The target is a LysR family transcriptional regulator from Alphaproteobacteria.

Target sequence: MLQHRQLEAFNAVMISGSTVRAAELMGVTQPAVSRLIAELEAAVRFGLFDRVRGRLVPTPEGKLFHREVEASFVGLDRLQNAAASIRDYGTGSIRIASLAAAGTVIVP

Starting antibody Fv, numbered sequentially along each chain: VH: EVQLVQSGAEVKKPGSSVKVSCKASGYTSTRRGINWVRQAPGQGLEWMGEIIINDGETFYAQKFQGRVTITADKSTSTAYMELSSLRSEDTAVYYCARENPLITIVNALEYWGQGTTVTVSS VL: DIQMTQSPSSLSASVGDRVTITCRISENIDDLVAWYQQKPGKAPKLLIYATSILADGVPSRFSGSGSGTDFTLTISSLQPEDFATYYCQHYYNNRATFGQGTKLEIK

Folding the sequences together gives this model.
């Protein structure tokens, strides 16, 4: 149900304050960011943003959800670090270039 | 359940004004706009304007700028659309419509009033 | 002003047919569109928002796609209740604009 790209788009808008700047951060178009967020809203079934005087403002639900999204990304970073450590202990020669999705996000 | 209930049909003479009301119930968010859309007989939908109830900010289609005034009364959850200097081509069904509060990043009009028929004839 | 042009303006089709309706925006504003269904004497009903997301309760035979200036609504297998007029709509710079409509009639 939840997709990693949707969470990335939401996080990018929360950090940058706009869909245009979020699109730049992600290397996609602004409509792509807006569609990802609309899909995320459909999946979670609460609104993430309001329009206030032409500005994009997070809802209370959006702020609460963002804390969980941030925690999820920390968990993914910890998994990446653990995988690197496990490979280093296991052999003297390791090539690592992948990111594994955690169980809190549905793999694409 | 969100309901939008509009005032009843009106018959007006050319040159006069009409004021249509739209009362919202079951949903009281002031951060979403109430939109006004009209439809002349046999014709398509035509957006007229929007008011954001929370701050009273209004936006009007260029075609209606200067003739339409959209207002709201927060205490009664009612929006009003007034169209002045009526002509026969203003004969139409006038709808109010609102966004679903769960769809916040794009404009999508999910809740519609029943429509108010305004007939302009001499 | 930005205009939306639908094509065709009308069409006849049979139950079970696949139908495609096109909406073109006069300028590339890099935006998303919504689609509405309207039956005679009734208010419009939201079908699709953000170009491709189905509104709640809308059958999966409806789908939307497009980008830039060209957008489509597709009904994969037409049902008797789908004969109606269809409108596209965009929202840009705090203004909404509707297409002129496409009337879908039973053949």

All structures and binding outcomes here come from computational prediction, with nothing measured experimentally.

## Variant 1: CDR-L1 and CDR-L2

Light D30G + L32I + D56N is a poorer predicted binder than the starting design. Light I32 keeps the leucine's contacts with target P31, S34 and R35, but G30 only grazes target P31, and neutral N56 loses the salt bridge to target R45. Heavy L102 also leaves target R45 and F46. New polar contacts elsewhere apparently fail to compensate, though no single swap can be blamed.

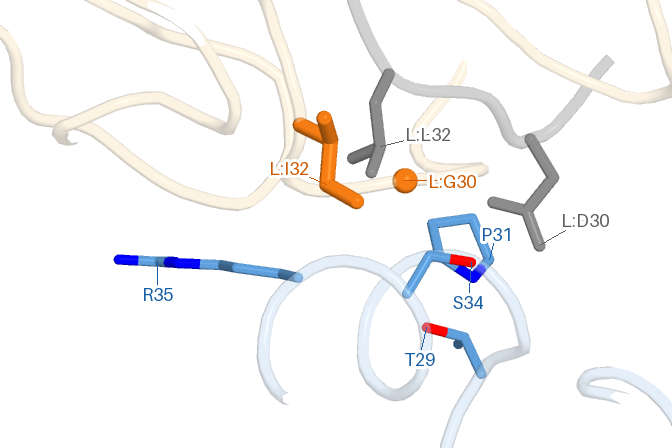
Light L32I and D30G beside target P31, S34 and R35, with old side chains gray, new ones orange and target residues blue. These views use one predicted model apiece and draw its polar contacts as dashes; some don't hold up in repeat predictions, and the text doesn't count them.

## Variant 2: light 50

Light A50W is expected to reduce affinity sharply. The alanine in CDR-L2 sits just within reach of R35 and A38 on a target helix, and with tryptophan the complex cannot be placed reliably. The likely reason is that a bulky indole has no room there.

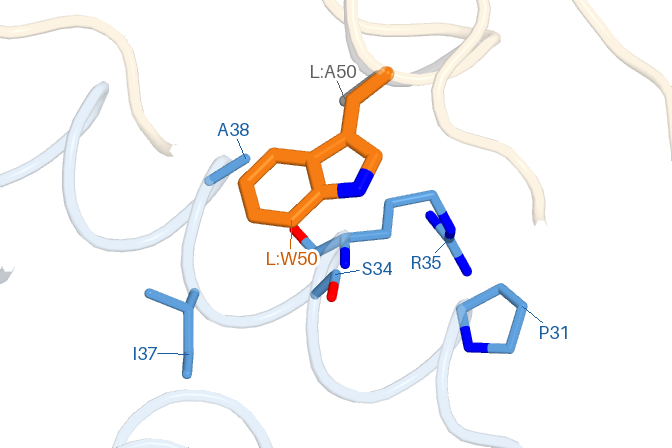
Light A50W, laid onto the earlier design's pose, near target S34, R35 and A38.

## Variant 3: heavy 102

With heavy L102Y, predicted binding is improved, making this the running best. Both residues at this CDR-H3 position rest against target loop residues R45 and F46, but an aromatic ring plausibly offers a broader face to the arginine and phenylalanine. Nearby, heavy I103 now packs against target E41 and A42, and heavy I105 gains a backbone hydrogen bond to target E41.

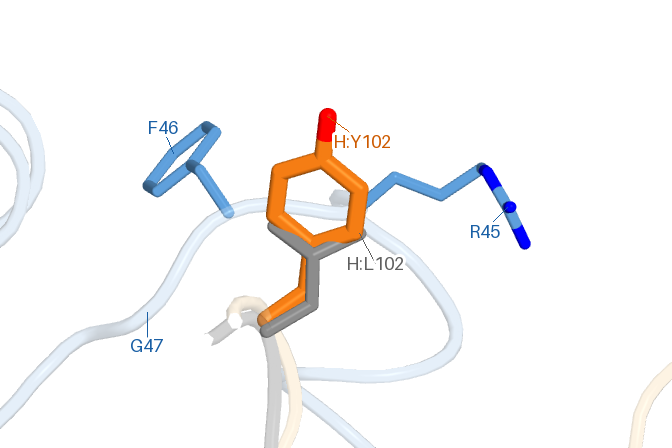
Heavy L102Y beside target R45, F46 and G47.

## Variant 4: light 56

Light D56L ranks lower than the running best. The CDR-L2 aspartate pairs with target R45, whereas leucine only brushes it. Other contacts shift both ways, including the loss of heavy I103 packing. Since asparagine also gives up this salt bridge in variant 1, the negative charge is probably what matters here.

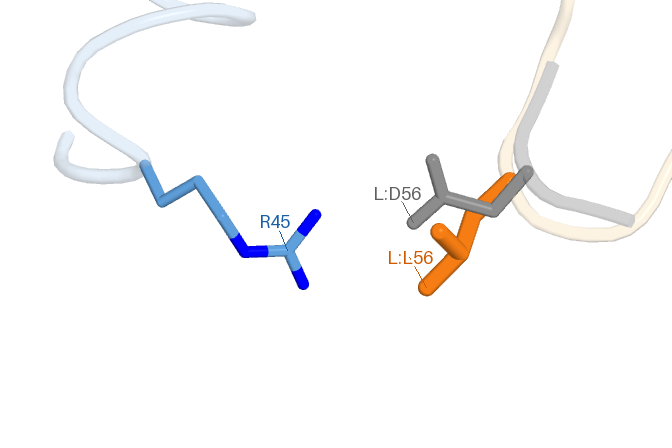
Light D56L beside target R45.

## Variant 5: CDR-H3, CDR-L1 and CDR-L2

Heavy Y102F + light D31S + light I53F is predicted to be severely damaging, and no dependable binding mode emerges. The swaps remove the hydroxyl from the ring against target R45 and F46, alter a marginal contact with target P31, and enlarge the residue lying on target A38 and E39. Crowding by light F53 is plausible, but the effects cannot be separated.

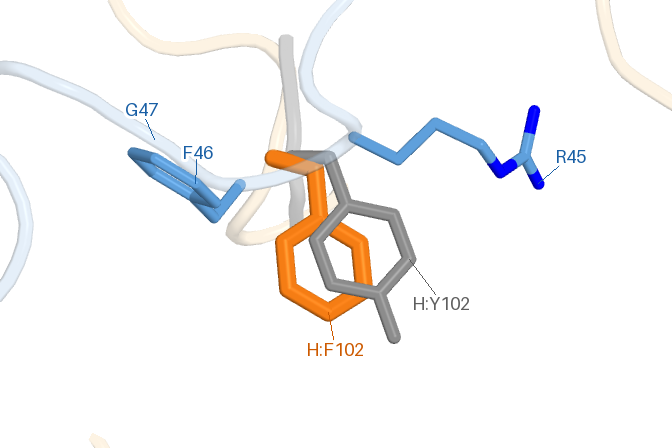
Heavy Y102F with target R45, F46 and G47.

## Variant 6: the heavy CDRs and CDR-L1

For heavy R31Y + heavy E57N + heavy I105E + light D31W, predicted binding is greatly reduced, and the placement is uncertain. In the running best, heavy R31 pairs with target D50, while heavy E57 and light D31 make only glancing contacts. Heavy I105 nestles among target S34, I37, A38 and L56. Putting a charge into that largely nonpolar patch is a likely cost, though it is not tested alone.

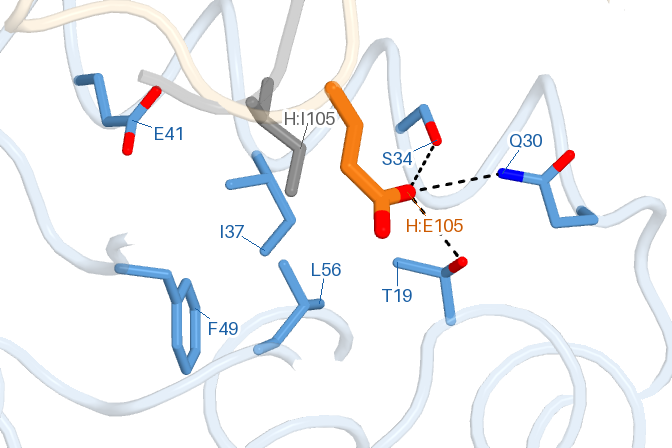
Heavy I105E among target S34, I37, E41 and L56.

## Variant 7: CDR-H1 and CDR-L1

Heavy S29Y + heavy R31Y + heavy I34V + light D31T is expected to enhance affinity and becomes the running best. Heavy Y31 trades the salt bridge to target D50 for packing along D50 and V52 on a target strand. Heavy positions 29 and 34 make no stable contact before or after, and light 31 still only skims target P31. Heavy I105 picks up target T19, while the extra contacts from variant 3 disappear.

The tyrosine's wider packing may contribute, but the gain belongs to the set. It also suggests that R31Y alone does not explain variant 6.

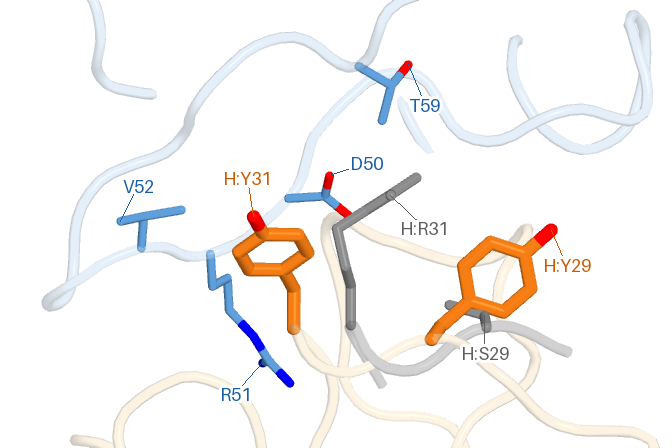
Heavy R31Y and S29Y near target D50, R51 and V52.

## Variant 8: CDR-H3 and CDR-L1

Heavy T104M + heavy V106Y + light L32Y ranks far lower, with no trustworthy model of the complex. Heavy T104 hydrogen-bonds to target E41 and the backbone of target F49, while packing against E41, G47 and F49. Methionine lacks the hydroxyl for this arrangement. The tyrosines also add bulk near target S34, which heavy V106 grazes and light L32 covers, so crowding may contribute.

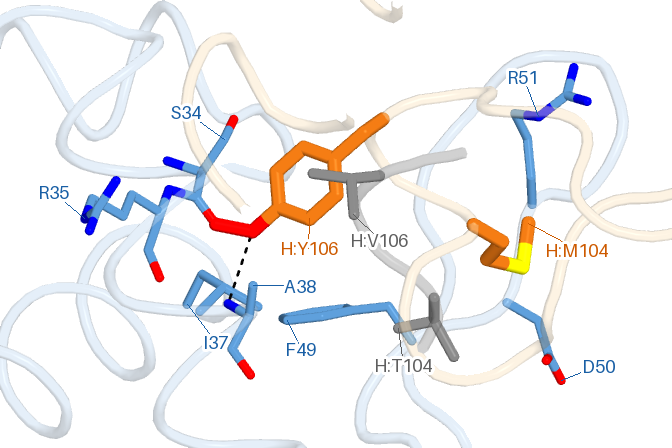
Heavy T104M and V106Y near target S34, I37, A38 and F49.

## Variant 9: CDR-H1 and CDR-H3

Heavy Y31L + T104L + I105V is a much poorer predicted binder, and its position on the target is unresolved. Leucine replaces the ring lying on target D50 and V52, heavy 104 loses its hydroxyl, and valine shortens the side chain reaching target I37 and L56. All the new residues are hydrophobic, so hydrophobicity alone seems insufficient without the matching shape and hydrogen bonds.

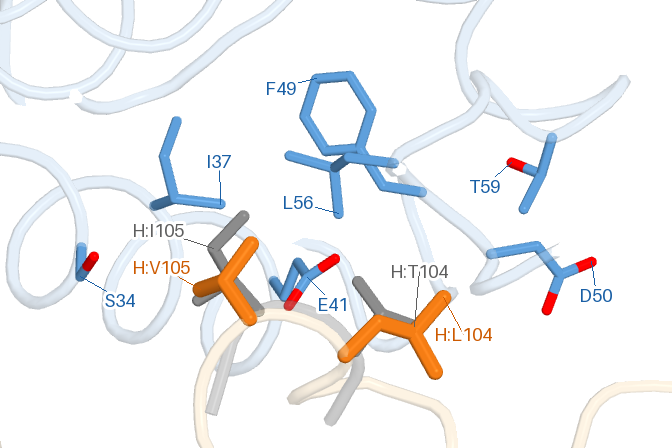
Heavy T104L and I105V near target I37, E41, F49 and L56.

## Variant 10: CDR-H2, CDR-H3, CDR-L1 and CDR-L3

Heavy D55S + heavy T104F + light D30S + light Y91N is expected to reduce affinity substantially. Heavy F104 lies against target F49 and D50 but makes none of the threonine's hydrogen bonds. Heavy S55 and light N91 lose faint contacts with target R53 and R51, respectively, while light S30 stays on target P31. Heavy Y31 also slips off target V52. The missing hydrogen bonds are the clearest suspect, although other swaps accompany them.

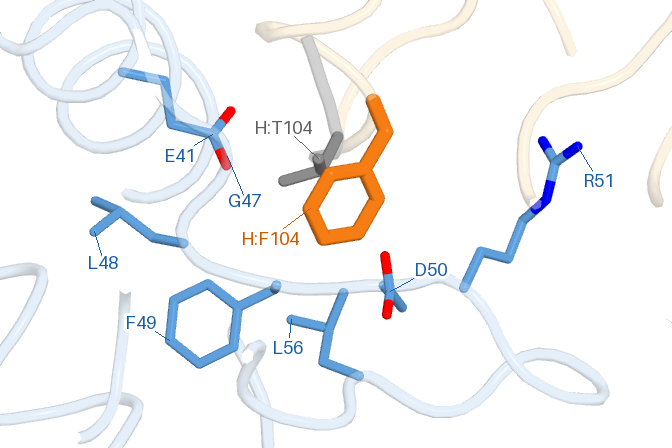
Heavy T104F beside target E41, G47, F49 and D50.

## Variant 11: CDR-H2, CDR-H3 and CDR-L1

Heavy I53P + heavy E99T + light D30N is predicted to be advantageous and takes over as the running best. Heavy 53 has no lasting target contact as either residue, and light N30 rests on target P31 as the aspartate does. Heavy T99 gives up a salt bridge to target R51, which gains a hydrogen bond from light N94. The contacts do not clearly explain the gain, though proline might help by stiffening CDR-H2.

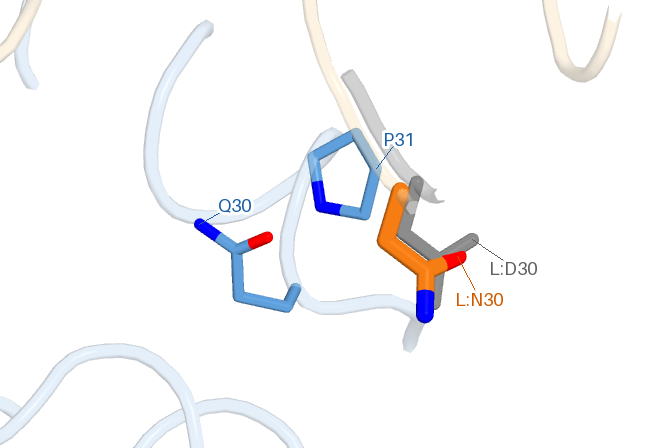
Light D30N beside target Q30 and P31.

## Variant 12: light 30

Light N30D leaves predicted binding essentially unchanged, and the running best keeps its asparagine. These similarly shaped side chains both sit against target P31, so charge seems unimportant here. By inference, the gain in variant 11 comes from one or both heavy swaps.

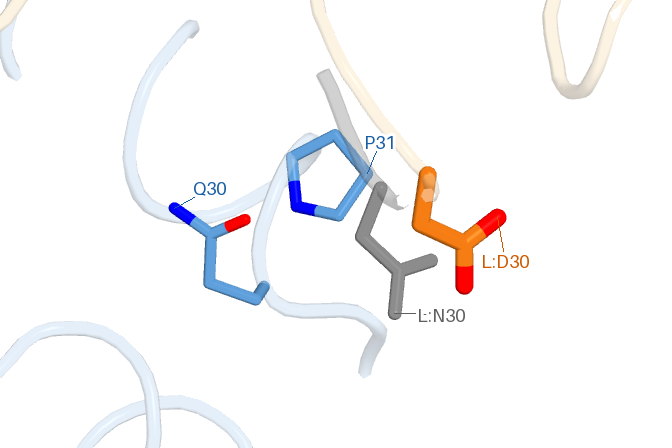
Light N30D beside target Q30 and P31.

## Variant 13: CDR-H3, CDR-L1 and the light framework

Heavy T104E + light L32M + light Y49I is predicted to be highly damaging, yielding no reliable complex. Glutamate replaces the threonine hydroxyl with a negative charge next to target E41, which probably repels it. The light swaps also alter the packing on target P31, S34 and R35 and a slight framework contact with target A38 and A42, so the cause may be shared.

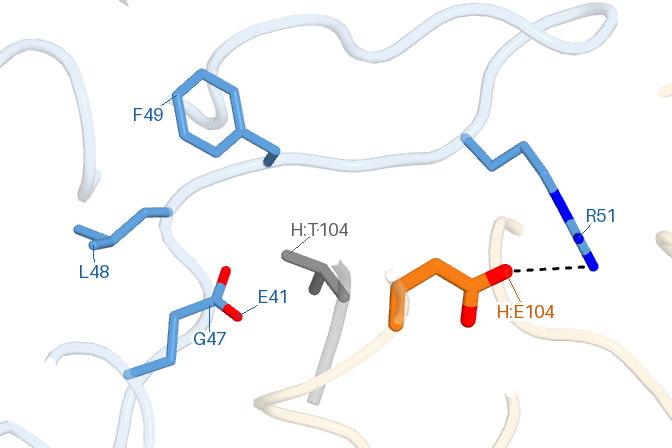
Heavy T104E beside target E41, G47 and F49.

## Variant 14: CDR-H3, CDR-L1 and CDR-L3

With heavy Y102L + heavy A108V + light N30D + light N93D, predicted binding is reduced. Heavy L102 still meets target R45 and F46, light D30 stays on target P31, and heavy I105 adds target F49. Heavy 108 and light 93 make no consistent contact either way. Given variants 3 and 12, losing the tyrosine ring is the likeliest explanation.

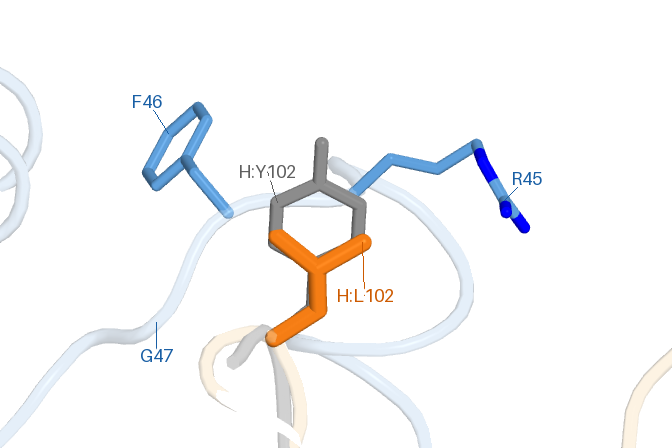
Heavy Y102L beside target R45, F46 and G47.

## Variant 15: heavy 59

Heavy F59W is predicted to be tolerated, ranking about level with the running best, and is not kept. The larger ring in CDR-H2 turns a glancing contact with target R51 into real packing, and heavy I52 joins in. The added contact brings no clear predicted benefit.

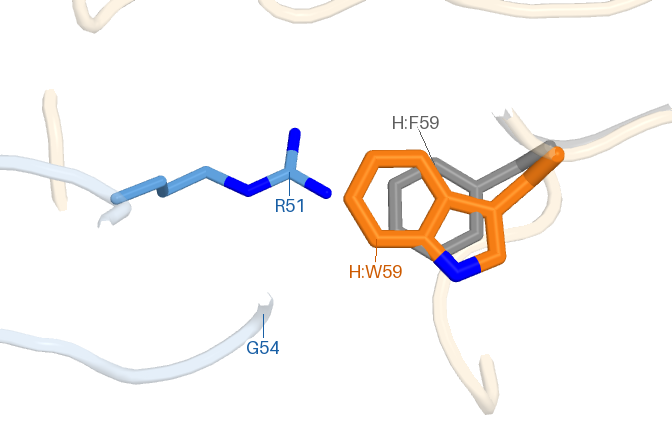
Heavy F59W near target R51 and G54.

## The final design and what the target wants

Variant 11 is the best overall and a far better predicted binder than the start, with a confidently modelled interface. It carries heavy S29Y + R31Y + I34V + I53P + E99T + L102Y and light D30N + D31T.

Final sequence: VH: EVQLVQSGAEVKKPGSSVKVSCKASGYTYTYRGVNWVRQAPGQGLEWMGEIIPNDGETFYAQKFQGRVTITADKSTSTAYMELSSLRSEDTAVYYCARTNPYITIVNALEYWGQGTTVTVSS VL: DIQMTQSPSSLSASVGDRVTITCRISENINTLVAWYQQKPGKAPKLLIYATSILADGVPSRFSGSGSGTDFTLTISSLQPEDFATYYCQHYYNNRATFGQGTKLEIK

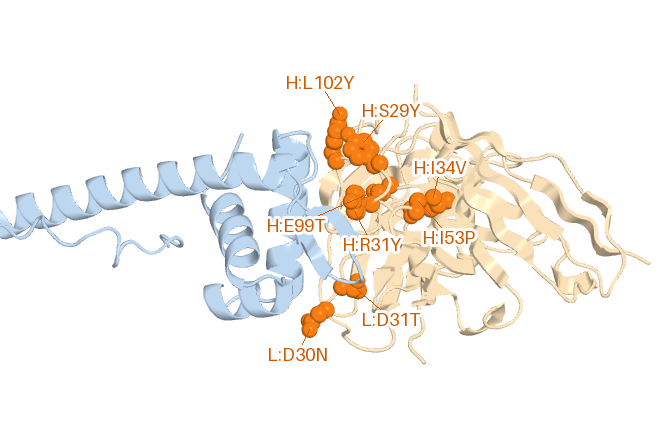
The whole final complex, with the target pale blue, the binder pale orange and side chains that differ from the start as orange spheres.

The predictions favor an interface built around CDR-H3: tyrosine at heavy 102 against target R45 and F46, threonine at heavy 104 hydrogen-bonding to target E41 and the F49 backbone, and isoleucine at heavy 105 against target I37, A38 and L56. Every variant replacing heavy T104 or I105 ranks far lower, although each carries other swaps too.

Around that core, the favored design keeps an acid at light 56 for target R45, and medium-sized aliphatic residues at light 32 and 53 along the target helix. Heavy Y31 covers target D50 and V52 while heavy R32 pairs with D50. Target R51 is met by heavy E50 and by light Y91 and N94, so heavy 99 need not be acidic. Light 30 accepts asparagine or aspartate, and heavy 59 phenylalanine or tryptophan.

The predictions argue against a large residue at light 50 and against losing the charge at light 56. Less directly, they disfavor bulky or acidic replacements at heavy 104, and charged or shorter ones at heavy 105.